Refining a nanobody against an Amycolatopsis peptidase inhibitor

The nanobody covered a patch of strands and adjoining loops on a family I36 peptidase inhibitor from Amycolatopsis xylanica. This surface mixed aromatic side chains, acidic groups and a glycine-rich loop. Nothing here was made or assayed, and all structures and binding outcomes were computed.

Target sequence: MAGMAGTSNATEAQSAWSCDGDACIRVVPDGGATTFDMHGCNHKVCVNVTGNSSSYKTSGYYSGSNRFYGHVNVWGPGGMWVEGKDSAYPGVAGVGRGSGQTCAEGWEWTGSGYVSVGLPCQNL

Starting nanobody: QVQLQESGGGLVQPGGSLRLSCAASGSIFNTYNMGWYRQDPGKGRELVALIFYLGSTNYAGSVKGRFTISRDNAKNTVYLEMSSLKPEDTAVYYCNARNPALPPGEEDFWGQGTQVTVSS

Predicted complex (target, then binder):
């Protein structure tokens, strides 16, 4: 299988004027203008998505105020799947490309097993 | 302990189709994320498709639109329907069962693999 991601066009992020005195340049993104800045929470877990349709980053983390021990996993389009380690403040991120749903899921240790404590998702 | 047995591999011409099956025995199948990975000799395994324990699916970009993963929890079996096969799909295909509730390195089971060869 050839490489997963092609050249990212995310660095051509947006159409804007950037001026320094009389000198202005125009930045016009080509093929990758839409940038993500998405956030959502479900119970004790939050998900953030940044980047654009050519290269997105999904971050998942525990967001509660109580004592916690467990882990968070993230997944999304293009075969992205990243597992987090157990921690008092778990957080994990993954990078992918494509369109579709991206999610995080948190698993809390109860002393005798793990229970799901949130599954926030965003649509790309 | 989960044991996985793949079947359905073989030799096929470009443009052809195959259906892989992976029968699971042992533990509770319906709590596992199931997946297909593939590996060329001398290279690492790459993800092909996942089907999550709640039913959603995820595909590598190179196979999306050509391959379909599905599961039958009553038969403890996961399938990979492969169509429009290309020479670059030639690989050993491995079935994987992973308990997403557990931390990395726990309850991560692999089959022995089944060879798919796409050649004229």
């Amino acid at each position: 299988m050839a490489g997963m991601a092609g050249t990212s066009n995310a660095t051509e992020a947006q159409s804007a004027w950037s001026c320094d005195g009389d000198a202005c340049i125009r930045v016009v993104p080509d093929g990758g203008a839409t940038t993500f800045d998405m956030h959502g929470c479900n119970h004790k877990v939050c998900v953030n998505v940044t980047g654009n349709s050519s290269s997105y980053k999904t971050s998942g983390y525990y967001s509660g105020s109580n004592r916690f021990y467990g882990h968070v996993n993230v997944w999304g389009p293009g075969g992205m799947w990243v597992e987090g380690k157990d921690s008092a403040y778990p957080g994990v991120a993954g990078v992918g490309r494509g369109s579709g749903q991206t999610c995080a899921e948190g698993w809390e240790w109860t002393g005798s097993g793990y229970v799901s404590v949130g599954l926030p998702c965003q649509n790309l | 302990q989960v044991q996985l047995q793949e079947s359905g591999g073989g030799l096929v011409q470009p443009g052809g189709s195959l259906r892989l099956s992976c029968a699971a025995s042992g533990s509770i199948f319906n709590t596992y994320n199931m997946g297909w990975y593939r590996q060329d000799p001398g290279k690492g395994r790459e993800l092909v498709a996942l089907i999550f324990y709640l039913g959603s699916t995820n595909y590598a970009g190179s196979v999306k639109g050509r391959f379909t993963i599905s599961r039958d929890n009553a038969k403890n079996t996961v399938y990979l329907e492969m169509s429009s096969l290309k020479p670059e799909d030639t690989a050993v295909y491995y079935c994987n069962a992973r308990n997403p509730a557990l931390p990395p390195g726990e309850e991560d089971f692999w089959g022995q693999g089944t060879q798919v060869t796409v050649s004229s």

Residues are numbered sequentially along each chain, not by an antibody scheme. Every replacement was in the binder, and each design was built on and compared with the best so far, called the working design.

The first design combined p.Ala101Lys and p.Pro103Arg in CDR3. Ala101 had rested against target Trp107 and hydrogen-bonded through its backbone to target His71, while Pro103 lay against target His71, Asp86 and Tyr114. Swapping these in gave a far weaker predicted binder. No reliable pose emerged, perhaps because two long, charged side chains could not fit where compact ones had sat.

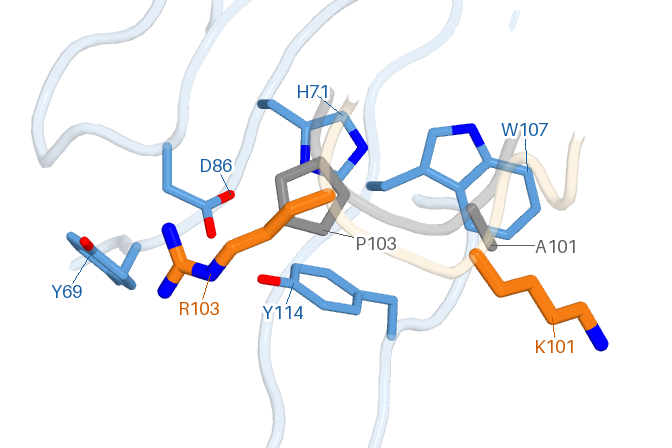
p.Ala101Lys and p.Pro103Arg overlaid on the earlier pose, with old side chains gray, new ones orange and target residues, including His71, Asp86 and Trp107, blue. In every panel, a dashed line is a polar contact in that particular model; the description keeps to bonds found in a majority of the models.

The next design paired p.Ala101Arg, beside target His71 and Trp107, with p.Glu107Tyr, at a CDR3 position lacking any steady target contact. Following these replacements, the modelled complex showed severely impaired binding. Its arrangement was uncertain, but since only Ala101 had been a contact, crowding there seemed the likelier cause.

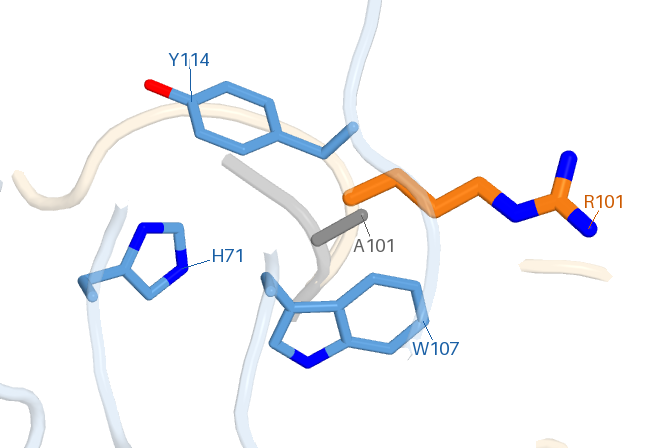
p.Ala101Arg with target His71, Trp107 and Tyr114.

Another design introduced p.Ala101Met and p.Pro103His, at the two residues flanking target His71. The computed result was much weaker binding, with no trustworthy pose. Methionine is uncharged, so added bulk or the loss of proline's rigidity may have mattered more than charge.

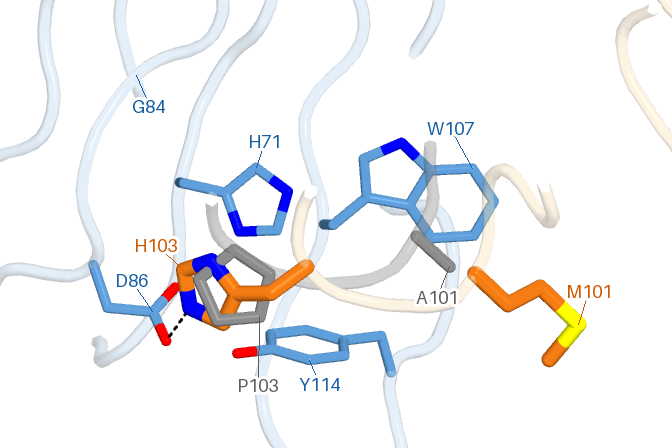
p.Ala101Met and p.Pro103His with target His71, Asp86, Trp107 and Tyr114.

Then p.Tyr53Ile accompanied p.Ala101Met. Both original residues had touched target Trp107, and Tyr53, in CDR2, also lay against target Glu105 and hydrogen-bonded to it. With this pair, the binder likely ranked far below the working design. It could not be placed with confidence. Isoleucine cannot supply that hydrogen bond, although the larger residue 101 may have been enough to explain the drop.

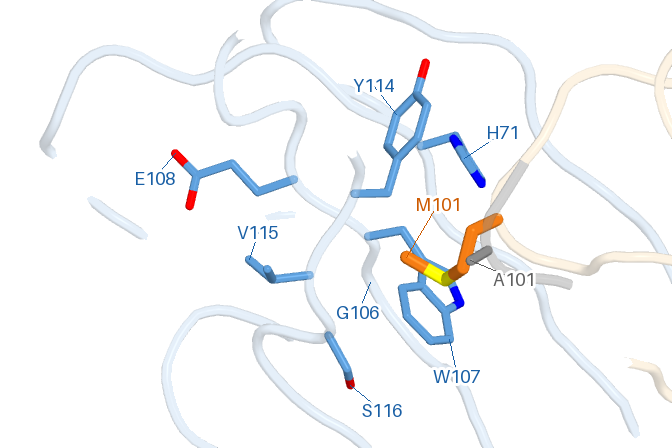
p.Ala101Met overlaid on the earlier pose, near target His71, Trp107 and Tyr114.

The replacements p.Phe52Tyr and p.Leu102Gln altered a CDR2 contact with target Trp75 and Trp81 and a CDR3 contact with target Tyr114. This binder was predicted to grip the target far worse. It found no convincing pose. Both replacements brought polar groups to aromatic surfaces, where they may have lacked hydrogen-bonding partners.

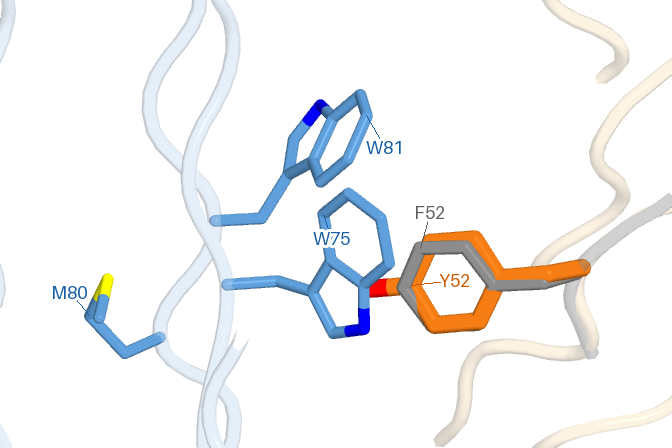
p.Phe52Tyr overlaid on the earlier pose, near target Trp75, Met80 and Trp81.

Next came p.Phe52Val, facing the same two tryptophans, and p.Pro104Asp, where proline had nestled against target Glu83 and Gly84. The swap left a much weaker binder in the prediction, and its position was unresolved. Valine may have been too short to reach the tryptophans, and aspartate could have been repelled by Glu83.

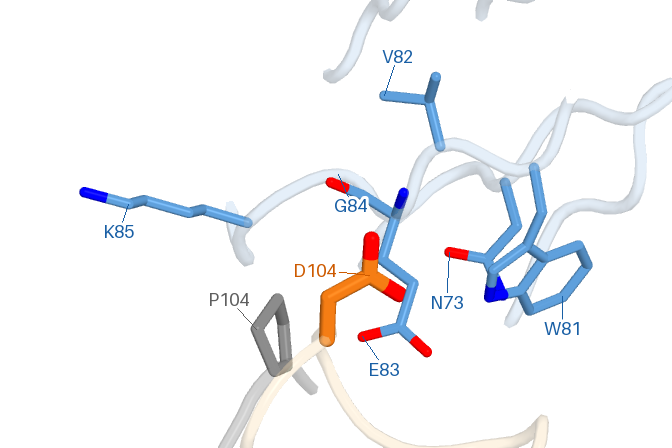
p.Pro104Asp overlaid on the earlier pose, near target Glu83, Gly84 and Lys85.

A further design carried p.Asn33His and p.Arg98Val. Asn33, in CDR1, had only grazed target Trp81, whereas Arg98, in CDR3, made a salt bridge with target Glu83. After these replacements, predicted binding was greatly impaired. No dependable complex was obtained. Valine cannot pair with a carboxylate, which was a plausible cost, but the histidine's share was unknown.

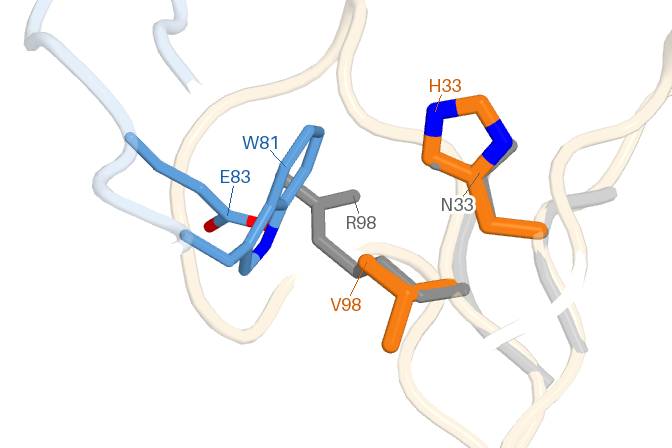
p.Asn33His and p.Arg98Val overlaid on the earlier pose, near target Trp81 and Glu83.

The pair p.Arg98Lys and p.Leu102Thr changed the partners of target Glu83 and Tyr114, respectively. The calculation gave tighter binding, and this became the working design. Lys98 kept the salt bridge and the close contact with Glu83, while Thr102 only brushed target His71 and Tyr114. The contacts did not explain the gain, though a small, branched threonine may have suited the loop's shape.

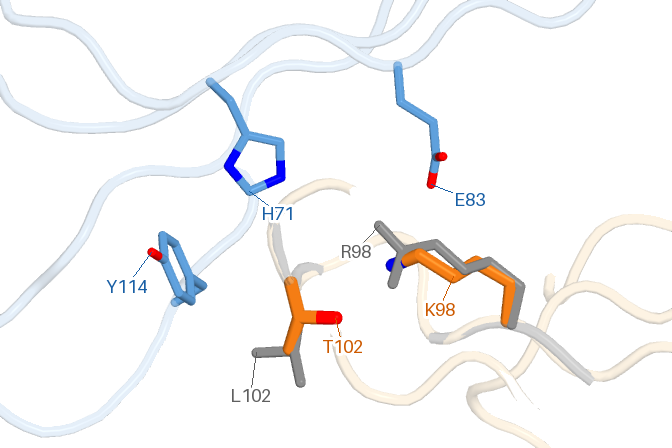
p.Arg98Lys and p.Leu102Thr with target His71, Glu83 and Tyr114.

On that background, p.Phe29Leu changed a CDR1 residue with no steady target contact, and p.Lys98Arg restored the original partner of target Glu83. This binder likely ranked alongside the working design, which was retained. Arg98 formed the salt bridge and Leu29 made no lasting contact. Binder Pro100 gained contact with target Trp81, and binder Pro103 lost it with target His71. Either positive residue seemed to serve at 98, hinting that Thr102 had supplied the earlier gain, though Leu29 clouded the comparison.

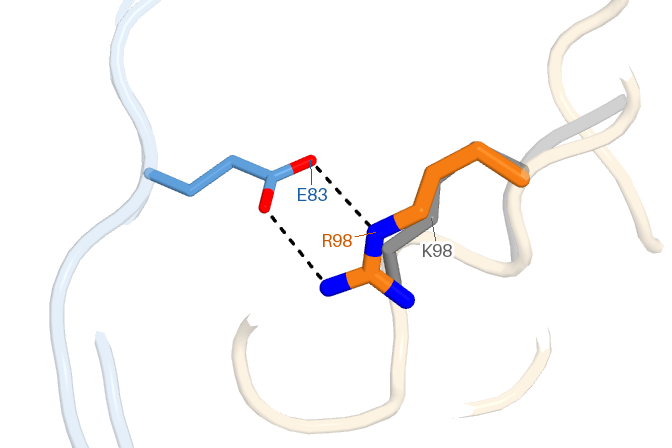
p.Lys98Arg with target Glu83.

The next design combined p.Tyr53Arg and p.Tyr59Leu in CDR2. Tyr53 had engaged target Glu105 and Trp107, and Tyr59 had made backbone-to-backbone hydrogen bonds with target Gly78 and Gly79. With these, the modelled binder gripped the target worse. Arg53 formed a salt bridge with Glu105 and still touched Trp107. Leu59 kept only the Gly79 bond, while binder Asn58 picked up one to Gly78. Binder Lys98, however, lost its salt bridge with target Glu83, so the new charge pair may not have repaid the loss of the old one and of tyrosine's ring.

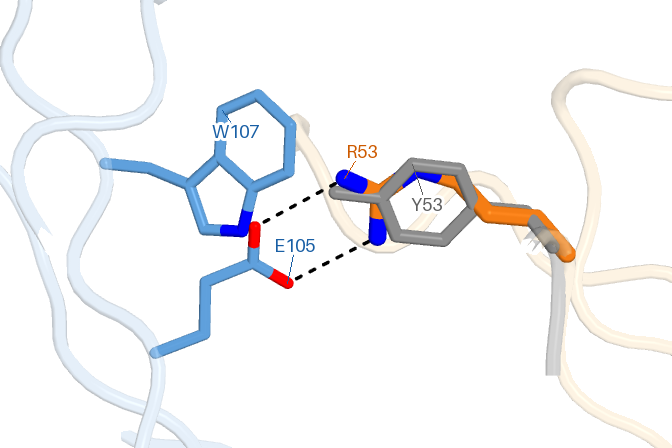
p.Tyr53Arg with target Glu105 and Trp107.

Then p.Tyr53Leu, facing target Glu105 and Trp107, joined p.Thr102Ile, where threonine had lightly touched target His71 and Tyr114. Swapping them in produced a far weaker predicted binder with no settled pose. Like isoleucine at 53, leucine offered Glu105 no polar partner, a possible cause that could not be separated from the change at 102.

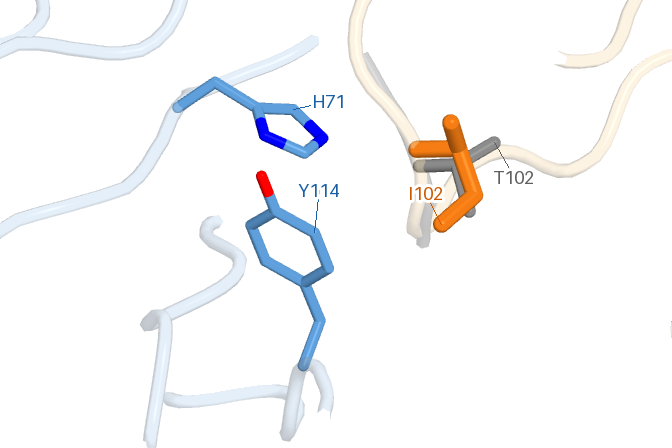
p.Thr102Ile with target His71 and Tyr114.

Another design used p.Ala101Met and p.Pro103Met, replacing residues that between them touched target His71, Asp86, Trp107 and Tyr114. The resulting complex showed sharply impaired binding in the model, and its geometry was unreliable. Even flexible, nonpolar side chains apparently could not stand in for the compact pair.

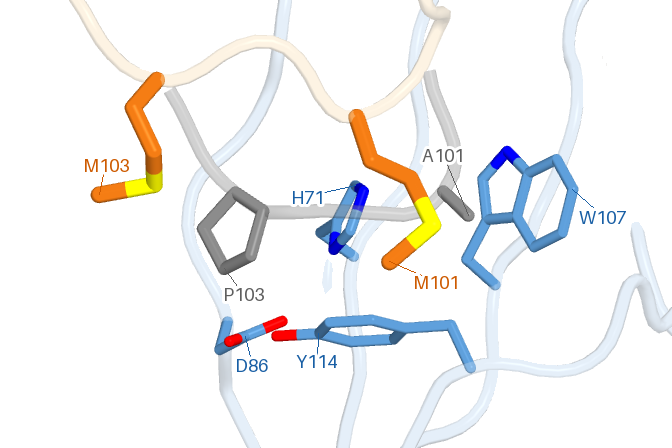
p.Ala101Met and p.Pro103Met with target His71, Asp86, Trp107 and Tyr114.

The replacements p.Thr102Ser and p.Pro104Arg altered the slight contact with target His71 and Tyr114 and the proline against target Glu83 and Gly84. Computed binding was much weaker. Yet the backbone of Ser102 hydrogen-bonded to His71, and Arg104 touched Glu83 and made a backbone-to-backbone bond with Gly84. Binder Asn58 lost its bond to the backbone of target Met80. Both designs lacking Pro104 fared poorly despite opposite charges there, suggesting that its ring helped hold CDR3 in shape.

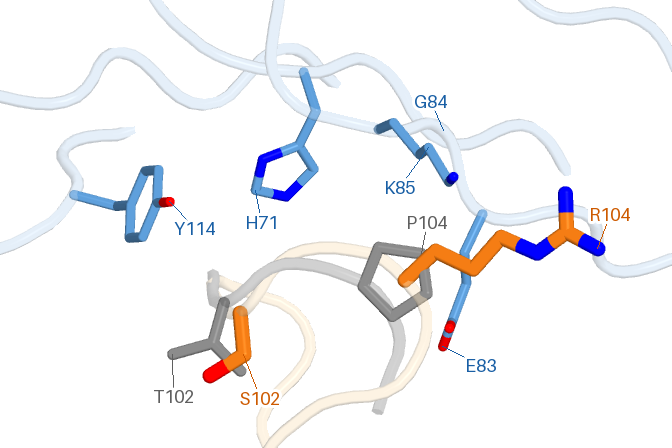
p.Thr102Ser and p.Pro104Arg with target His71, Glu83, Gly84 and Tyr114.

Next, p.Phe29Leu, at the CDR1 position without steady contact, was paired with p.Phe52Met, against target Trp75 and Trp81. This binder likely ranked above the working design and took its place. Met52 lay against both tryptophans, Leu29 still made no steady contact, and binder Pro103 lost touch with target His71. Methionine is longer than valine, lacks tyrosine's hydroxyl and may have moulded better to the rings. It was the likelier contributor, since Leu29 had appeared in a neutral design, but neither was tried alone.

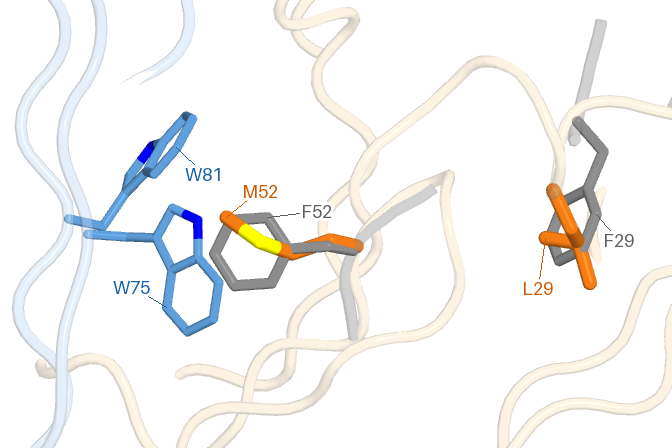
p.Phe29Leu and p.Phe52Met, with target Trp75 and Trp81.

From there, p.Tyr53Arg and p.Ala101His replaced two residues touching target Trp107, which also hydrogen-bonded to target Glu105 and His71, respectively. The binder was expected to grip the target far worse, and no credible pose was found. Arg53 had earlier been compatible with a defined complex, which pointed suspicion at the histidine's bulk.

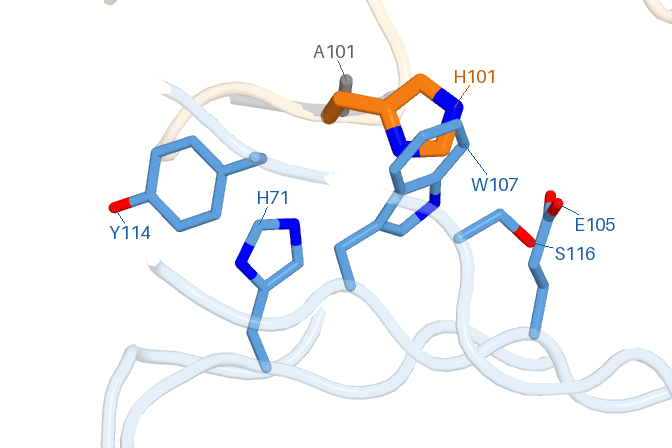
p.Ala101His overlaid on the earlier pose, near target His71, Glu105 and Trp107.

Another design coupled p.Ala101His, beside target His71 and Trp107, with p.Ser56Met, where the CDR2 serine had just skimmed target Trp75. The swap yielded a much weaker predicted binder whose placement was uncertain. Every design that enlarged Ala101 had now fared this way, whatever the accompanying replacement, which suggested there was little room at that site.

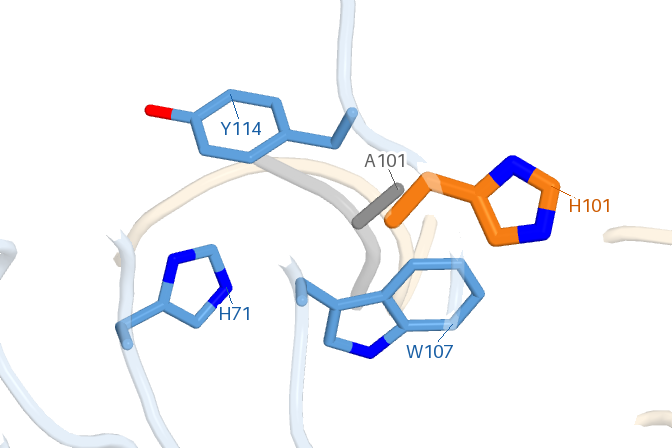
p.Ala101His with target His71, Trp107 and Tyr114.

The best design overall carried p.Phe29Leu, p.Phe52Met, p.Arg98Lys and p.Leu102Thr. It was predicted to bind far better than the starting nanobody, with a confidently modelled interface.

Final nanobody: QVQLQESGGGLVQPGGSLRLSCAASGSILNTYNMGWYRQDPGKGRELVALIMYLGSTNYAGSVKGRFTISRDNAKNTVYLEMSSLKPEDTAVYYCNAKNPATPPGEEDFWGQGTQVTVSS

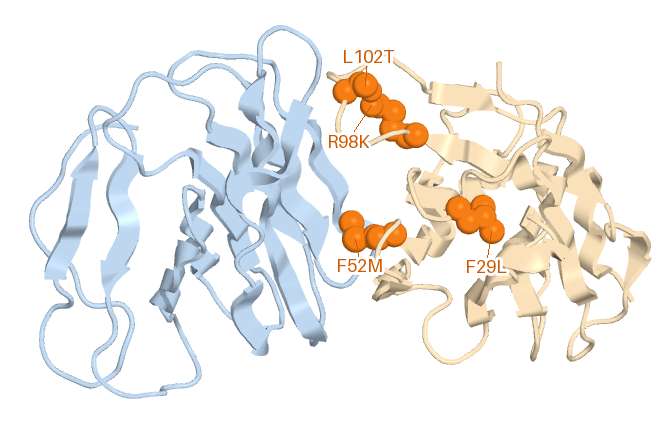
The whole final complex, with the target pale blue, the binder pale orange and side chains that differ from the start as orange spheres.

The predictions favored a binder that covered target Trp75 and Trp81 with nonpolar side chains, using methionine at 52 with Leu50 alongside. Target Glu105 and Trp107 were best served by Tyr53, which offered both a hydrogen bond and a ring, and target Glu83 by lysine or arginine at 98. Binder Asn58 and the backbone of Tyr59 hydrogen-bonded to the backbone of the target's glycine-rich loop, with binder Leu47 resting on target Gly79.

In CDR3, the predictions favored the compact run of Pro100, Ala101, Thr102, Pro103 and Pro104. The first three hydrogen-bonded through their backbones to target His71, while the last two rested on target Asp86 and Tyr114 and on Glu83 and Gly84. Because replacements always came in pairs, these preferences remained inferences. The changes to avoid, on the computed evidence, were enlarging Ala101, replacing Pro103 or Pro104, removing the positive charge at 98, and putting a purely aliphatic side chain at 53.